Engineer: The target is a helix-turn-helix domain-containing protein from Clostridia.

Target sequence: MDYMTLKEASEKWGVSIRQINYYCAGGRIPGAVKVATIWLLPKDAEKPVDMRTKQGKEQKNAKDTLC

Starting minibinder: SLAIALTERVEDGNYIHEMSIKNASREMAKLLAKGFAEQIAAEVSDDPKAKSITLRVFVNGKFLVTVTVPKNKNGNFVLSDKDIDDIEAAIDAQ

Structure prediction before any mutation:
């Protein structure tokens, strides 16, 4: 499994390191692991869906429809 | 099994950090050393009295490299690309 650091994820997603730390602690990045004092994220991890944006609402609604 | 030890010592604003990584693949050791170094630089940047950071990296008990990071013009500590490359090259030479 290839991993990236919080700084690398921040650069990739345009999201602050602090916000990504919140994502990791909240269990919102599948496969993220904490090693000693740092988080490591799968390199192929996708930026979590923000339920407060139009894109997040549309994604959630599509999942509800598929069931 | 993976074993990590991190120590910090501060002398007159000079932060000396040692990181020891044991029982990791070469790729995992590089990832961990980079992650710890980036975190240390960010944390020390919060101390207005900090003057420098010295990072010492040990893998499987062997000292590999020292990197010294001075405070930049903005008062922060940021590892340069060369600093990261030096750490990774030292681990790859194992």

All structures and binding effects here come from computation, not from measurement.

What happens with I21L and A42L together in the binder?

Analyst: The pair gives a predicted gain and becomes the incumbent. Binder position 21, in strand 2, has no steady target contact before or after. Neither does A42 in helix 1, but the longer L42 rests against target R18 and N21, and its backbone hydrogen-bonds to R18.

Binder D46 gains a salt bridge to target R18, and binder E38 gains hydrogen bonds to the backbone of target L6 and K7. Binder F36 leaves target A36, and binder Q39 leaves target I38. A42L looks the likelier cause, but neither replacement is tested alone.

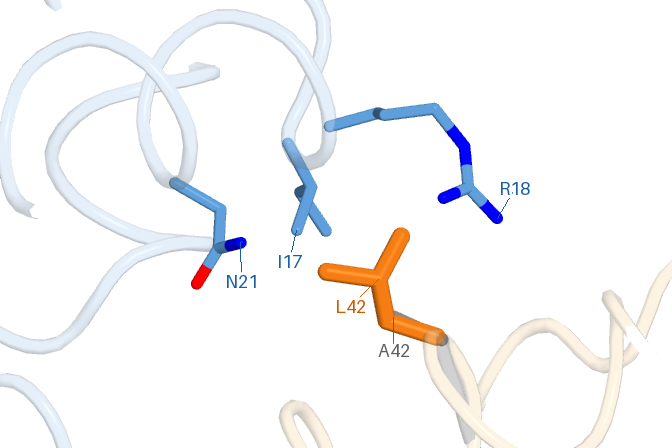
Binder A42L by target I17, R18 and N21, with the old binder laid onto the new pose, the old side chain gray, the new one orange and target residues blue. The close-ups each come from a single predicted structure, whose polar contacts are dashed; the text counts only contacts that most of the models share.

Engineer: What about G35A in helix 1?

Analyst: Predicted binding is about the same, so the incumbent stays. Binder G35 only grazes target T5 and I38. The added methyl group settles against T5 while binder K34 loses its contact there, possibly an even trade.

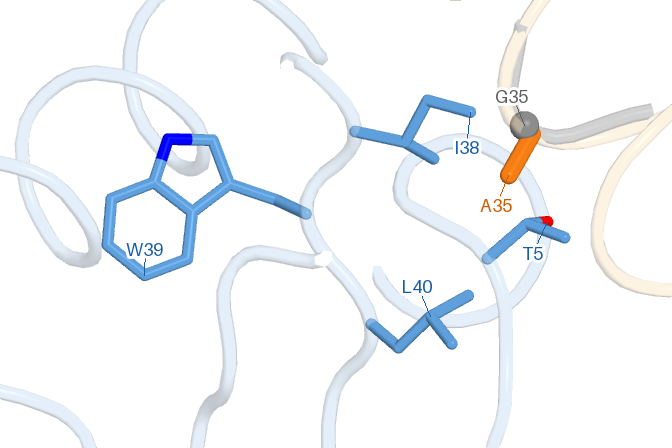
Binder G35A with target T5, I38, W39 and L40.

Engineer: And Q39E, a turn further along?

Analyst: No real change in affinity is expected, and Q39 stays. The glutamine hydrogen-bonds to the backbone of target T37. Glutamate instead bonds to the backbone of target W39 and lies against target L6 and I38, apparently a comparable arrangement.

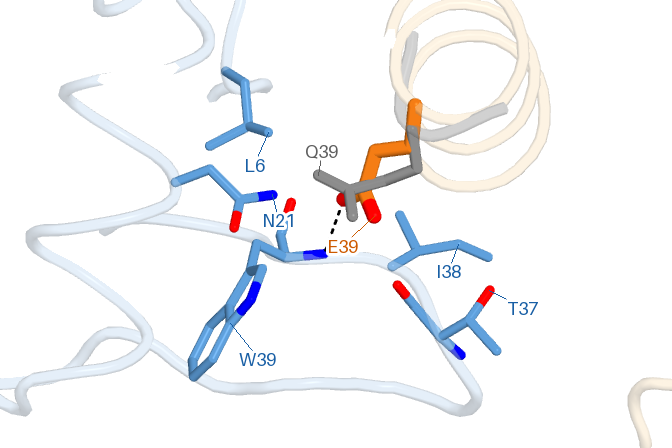
Binder Q39E with target L6, N21, T37, I38 and W39.

Engineer: How does F36W fare in that helix?

Analyst: It is predicted to strengthen binding and is carried forward. Both aromatic rings lean on target I38, but the larger indole may cover that hydrophobic side chain better. Binder Q39 now touches target L6 and hydrogen-bonds to the backbone of target W39, and binder D81 no longer sits near the like charge of target E11. In exchange, binder K34 loses target T5, and binder E38 loses its bond to the target L6 backbone.

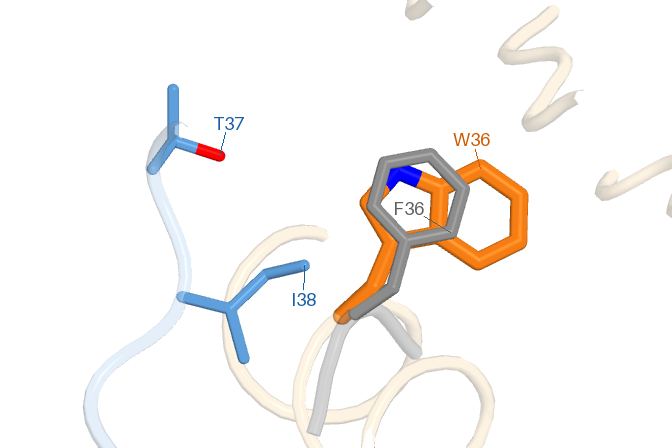
Binder F36W with target T37 and I38.

Engineer: What does G35A do with W36 present?

Analyst: This time it is expected to enhance affinity, and it joins the incumbent. Alanine again meets target T5, where glycine only brushes T5 and I38, while binder I4 leaves target A36. Binder K34 has already lost T5 in this background, so perhaps the methyl now adds a contact without displacing its neighbor.

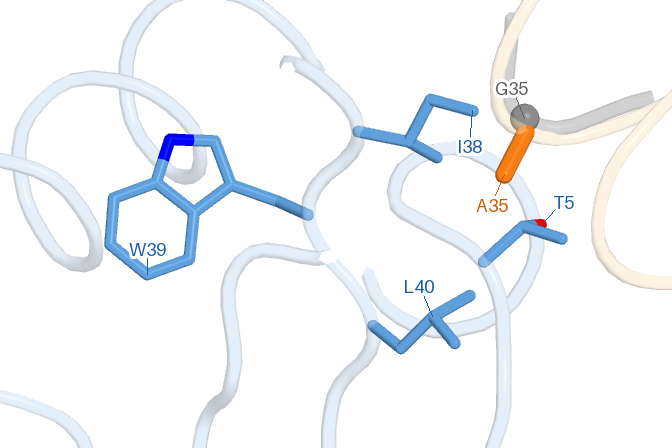
Binder G35A beside target T5, I38, W39 and L40.

Engineer: What about N23G, in a binder loop?

Analyst: The prediction is essentially level, so N23 stays. Neither residue holds a target contact, and binder I4 returns to target A36 without evident benefit.

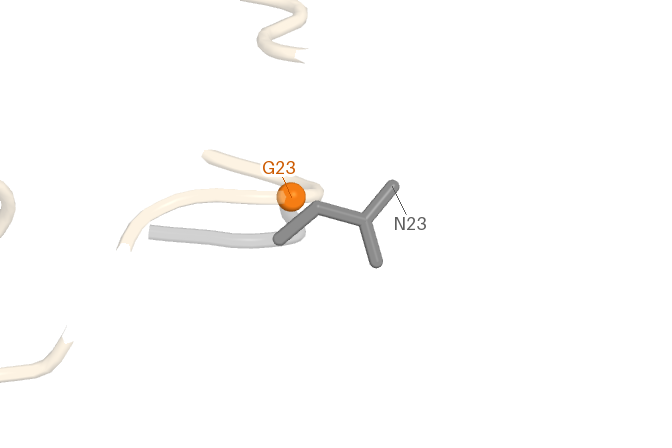
Binder N23G, with no target residue close enough to draw.

Engineer: And the loop replacement N76D?

Analyst: Expected affinity hardly moves, and the incumbent stands. Neither the amide nor the acid engages the target, though binder I4 again picks up target A36.

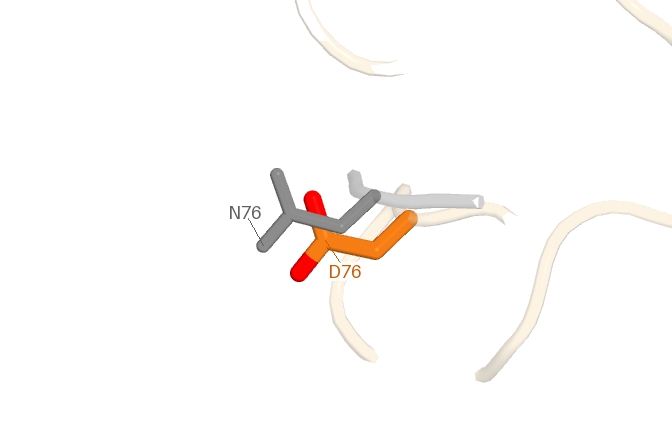
Binder N76D, with no target residue in drawing range.

Engineer: What comes of L55Q in strand 3?

Analyst: It is predicted to be neutral and is not kept. The side chain turns polar, but has no steady partner on the target in either form.

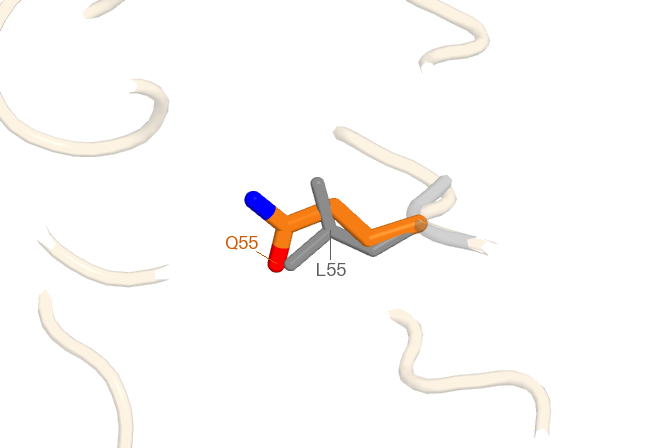
Binder L55Q, with no target residue nearby to show.

Engineer: How about L31Y in helix 1?

Analyst: That is a large predicted loss, so L31 stays. The leucine nestles among target M1, Y3, M4 and L40, whereas tyrosine touches only target M1 and T5. Binder K34 loses its salt bridge to target E8, and binder E38 loses its hydrogen bonds to target T5 and the K7 backbone.

New contacts from binder I4 and L6 to target A36, and from binder A35 to target I38, do not compensate. The long, hydroxyl-tipped ring probably fits this hydrophobic patch poorly and shifts the helix.

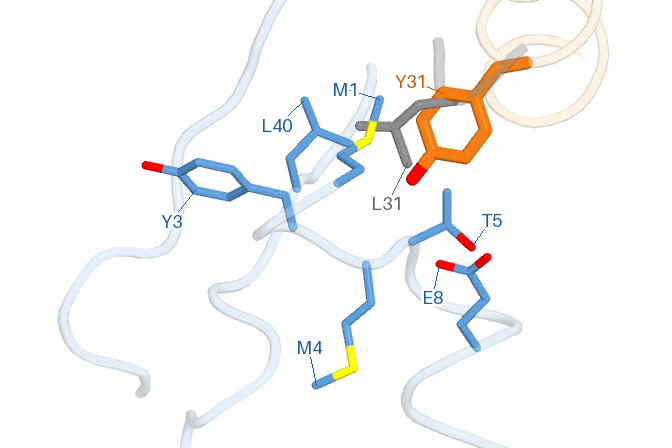
Binder L31Y with target M1, Y3, M4, T5, E8 and L40.

Engineer: What if V10D in strand 1 comes with D85A in helix 2?

Analyst: The variant is expected to reduce affinity sharply and is set aside. Neither position has a steady target contact before or after. Binder Q39 loses its bond to the target W39 backbone, while binder L32 gains target L40 and binder K34 regains target T5. These shifts hardly explain the size of the loss, and the pair alone cannot show which replacement is responsible.

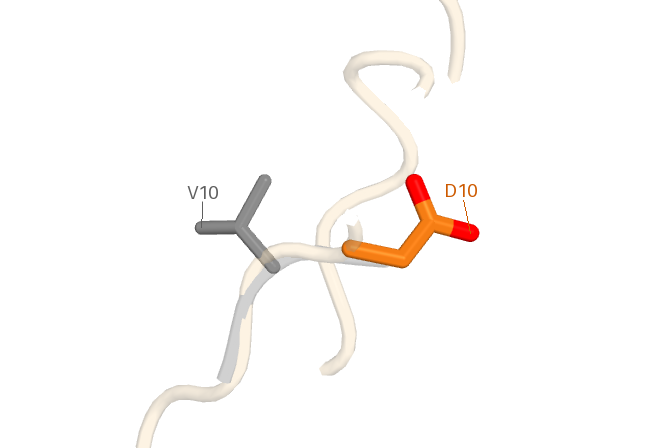
Binder V10D, with the old binder laid onto the new pose and no target residue near enough to draw.

Engineer: What does P70R do in strand 4?

Analyst: Modelled binding stays much as it is, and P70 remains. Like the proline, the long, charged arginine finds no lasting target partner.

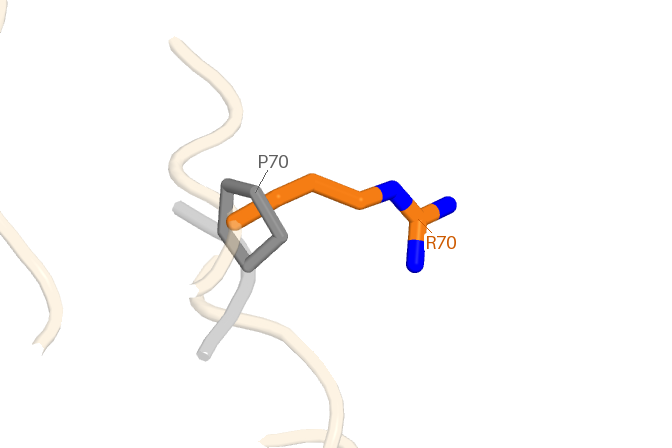
Binder P70R, with no target residue in drawing range.

Engineer: And I91A in helix 2?

Analyst: There is no clear predicted gain or loss, so it is not adopted. Neither residue engages the target. Elsewhere, binder I4 gains target A36, and binder D81 loses a salt bridge to target K7.

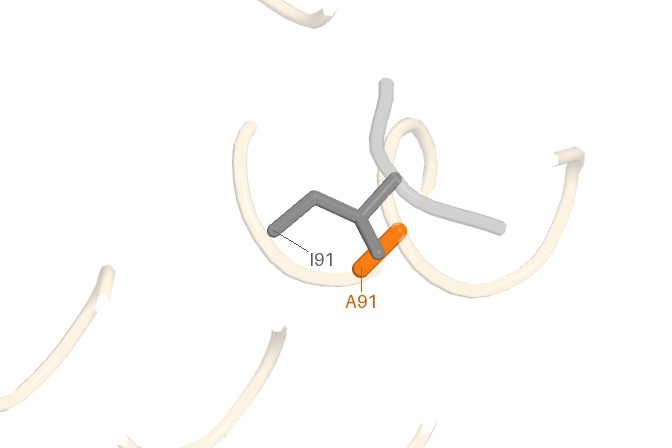
Binder I91A, with no target residue nearby to show.

Engineer: What happens with W36A in helix 1?

Analyst: It is predicted to weaken binding, and W36 stays. Alanine still touches target I38, but offers far less surface. Since tryptophan also outdoes phenylalanine, the extent of hydrophobic cover seems to matter more than simply making contact.

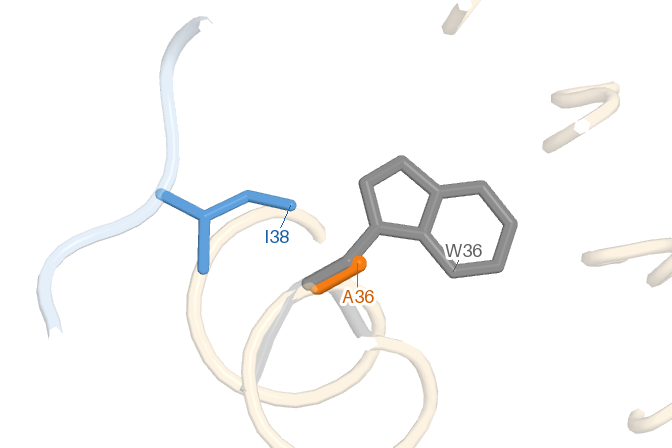
Binder W36A with target I38.

Engineer: How does I91V compare with the incumbent?

Analyst: Predicted affinity is similar, so I91 remains. Valine makes no steady target contact either, and this position appears to tolerate smaller side chains.

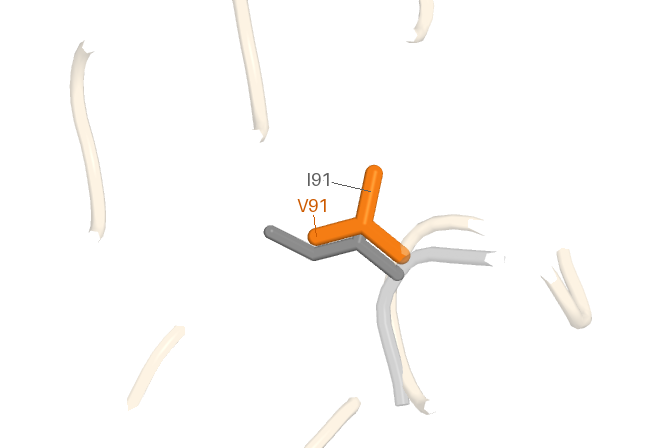
Binder I91V, with no target residue close enough to draw.

Engineer: What about E27W with E38Y, both in helix 1?

Analyst: Together they bring a large predicted loss and are dropped. In the incumbent, binder E27 only skims target M1, while binder E38 lies against target K7 and hydrogen-bonds to its backbone and to target T5. The variant cannot be placed reliably on the target, so its contacts are unknown. Losing the carboxylate that accepts those bonds is a plausible cause, but E27W may contribute too.

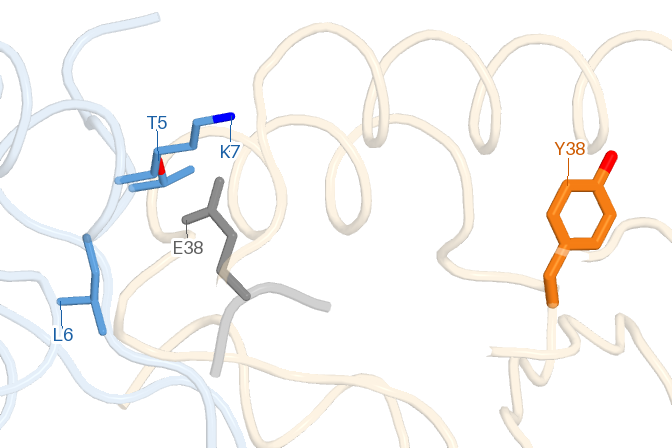
Binder E38Y with target T5, L6 and K7, the variant laid onto the earlier design's pose.

Engineer: And L32K in the same helix?

Analyst: Binding is predicted to weaken greatly, so L32 stays. The leucine sits against target V35, and the lysine variant has no dependable bound arrangement to inspect. A charge is presumably costly beside that nonpolar side chain, where it would have to shed water.

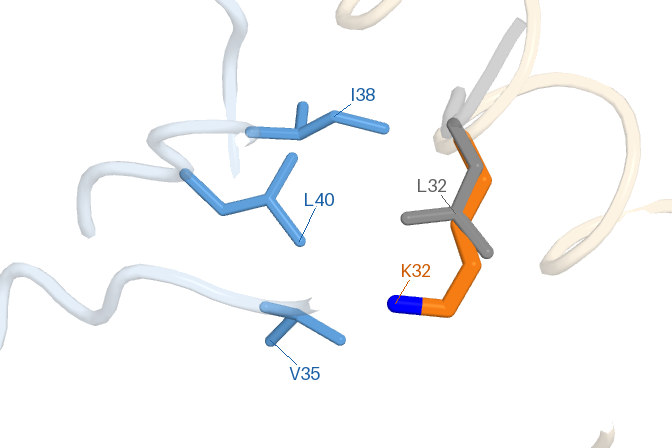
Binder L32K with target V35, I38 and L40.

Engineer: What does E43K do, also in helix 1?

Analyst: It is expected to enhance affinity, and this variant becomes the incumbent. Neither glutamate nor lysine contacts the target steadily. Binder I4 regains target A36, and binder Q39 loses its bond to the target T37 backbone. The I4 contact also appears in neutral variants, so the contacts do not explain the gain.

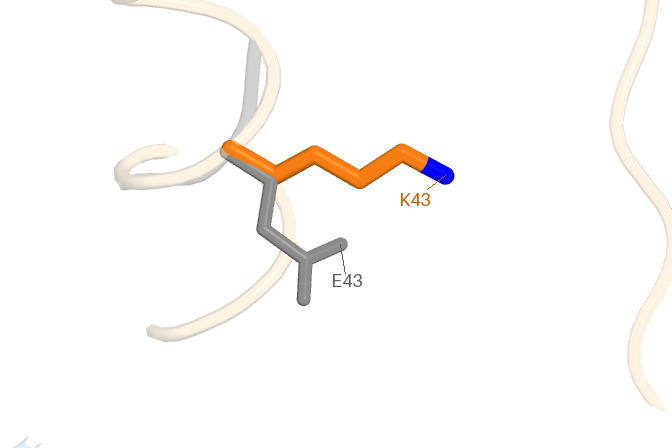
Binder E43K, with no target residue in drawing range.

Engineer: What about V10D by itself?

Analyst: The predicted loss is large, and V10 stays. This replacement therefore does harm without D85A. Neither valine nor aspartate engages the target, and the only contact lost is that of binder I4 with target A36. Aspartate is charged and suits strands poorly, so it may disturb the binder's own fold.

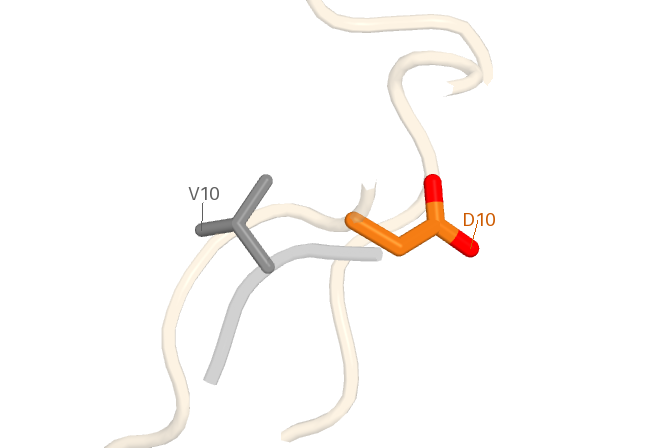
Binder V10D, with no target residue nearby to show.

Engineer: And Y15V in strand 2?

Analyst: Computed binding is about unchanged, so Y15 stays. Neither the ring nor the smaller valine holds a target contact.

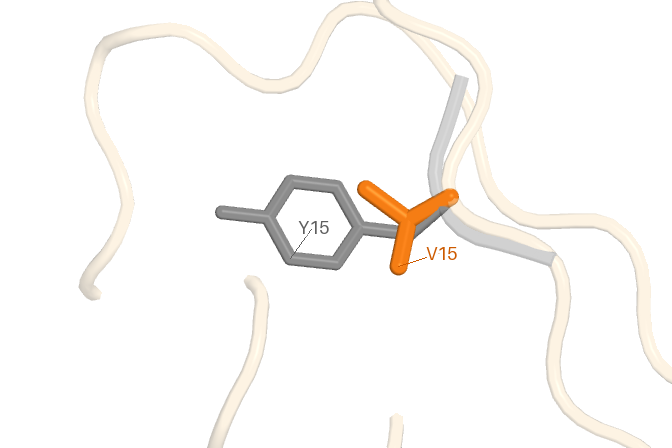
Binder Y15V, with no target residue close enough to draw.

Engineer: Which design is best overall?

Analyst: The incumbent carrying I21L, G35A, F36W, A42L and E43K, which is predicted to bind far better than the start and has a confidently modelled interface.

Its sequence: SLAIALTERVEDGNYIHEMSLKNASREMAKLLAKAWAEQIALKVSDDPKAKSITLRVFVNGKFLVTVTVPKNKNGNFVLSDKDIDDIEAAIDAQ

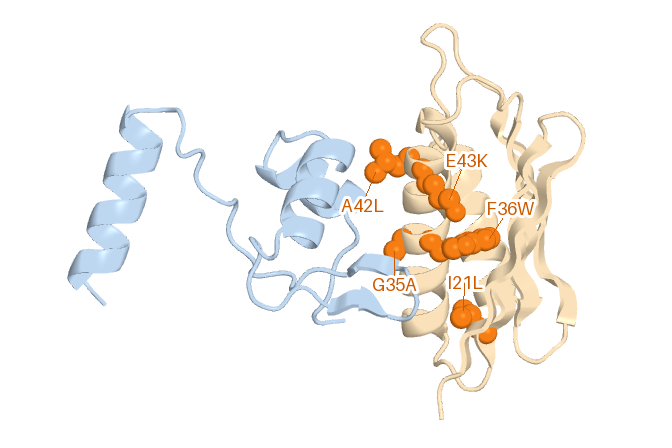
The whole final complex, with the target pale blue, the binder pale orange and side chains that differ from the start as orange spheres.

Engineer: What does this target want from a binder?

Analyst: The predictions favor an interface carried by helix 1, with a well-fitted hydrophobic face. That means leucine at binder position 31 for target M1, Y3, M4 and L40, leucine at 32 for target V35, and a large aromatic at 36 over target I38. With W36 present, alanine suits position 35 against target T5. Leucine at 42 extends the face to target R18 and N21, although its benefit is seen only alongside I21L.

They also favor keeping the polar partners around that face. Binder K34 pairs with target E8 and binder D46 with target R18, while binder E38 hydrogen-bonds to the target K7 backbone. Glutamine or glutamate at binder position 39 can bond to the target W39 backbone. Further contacts come from binder I4 and L6 on target A36 and T37, and from binder E27 and M28 on target M1.

In the binder, the predictions argue against tyrosine at 31, lysine at 32, alanine at 36 and the pairing of E27W with E38Y. Most replacements without target contact change little, but lysine is favored over glutamate at 43, and aspartate at 10 is strongly disfavored, possibly because the fold must support the binding helix.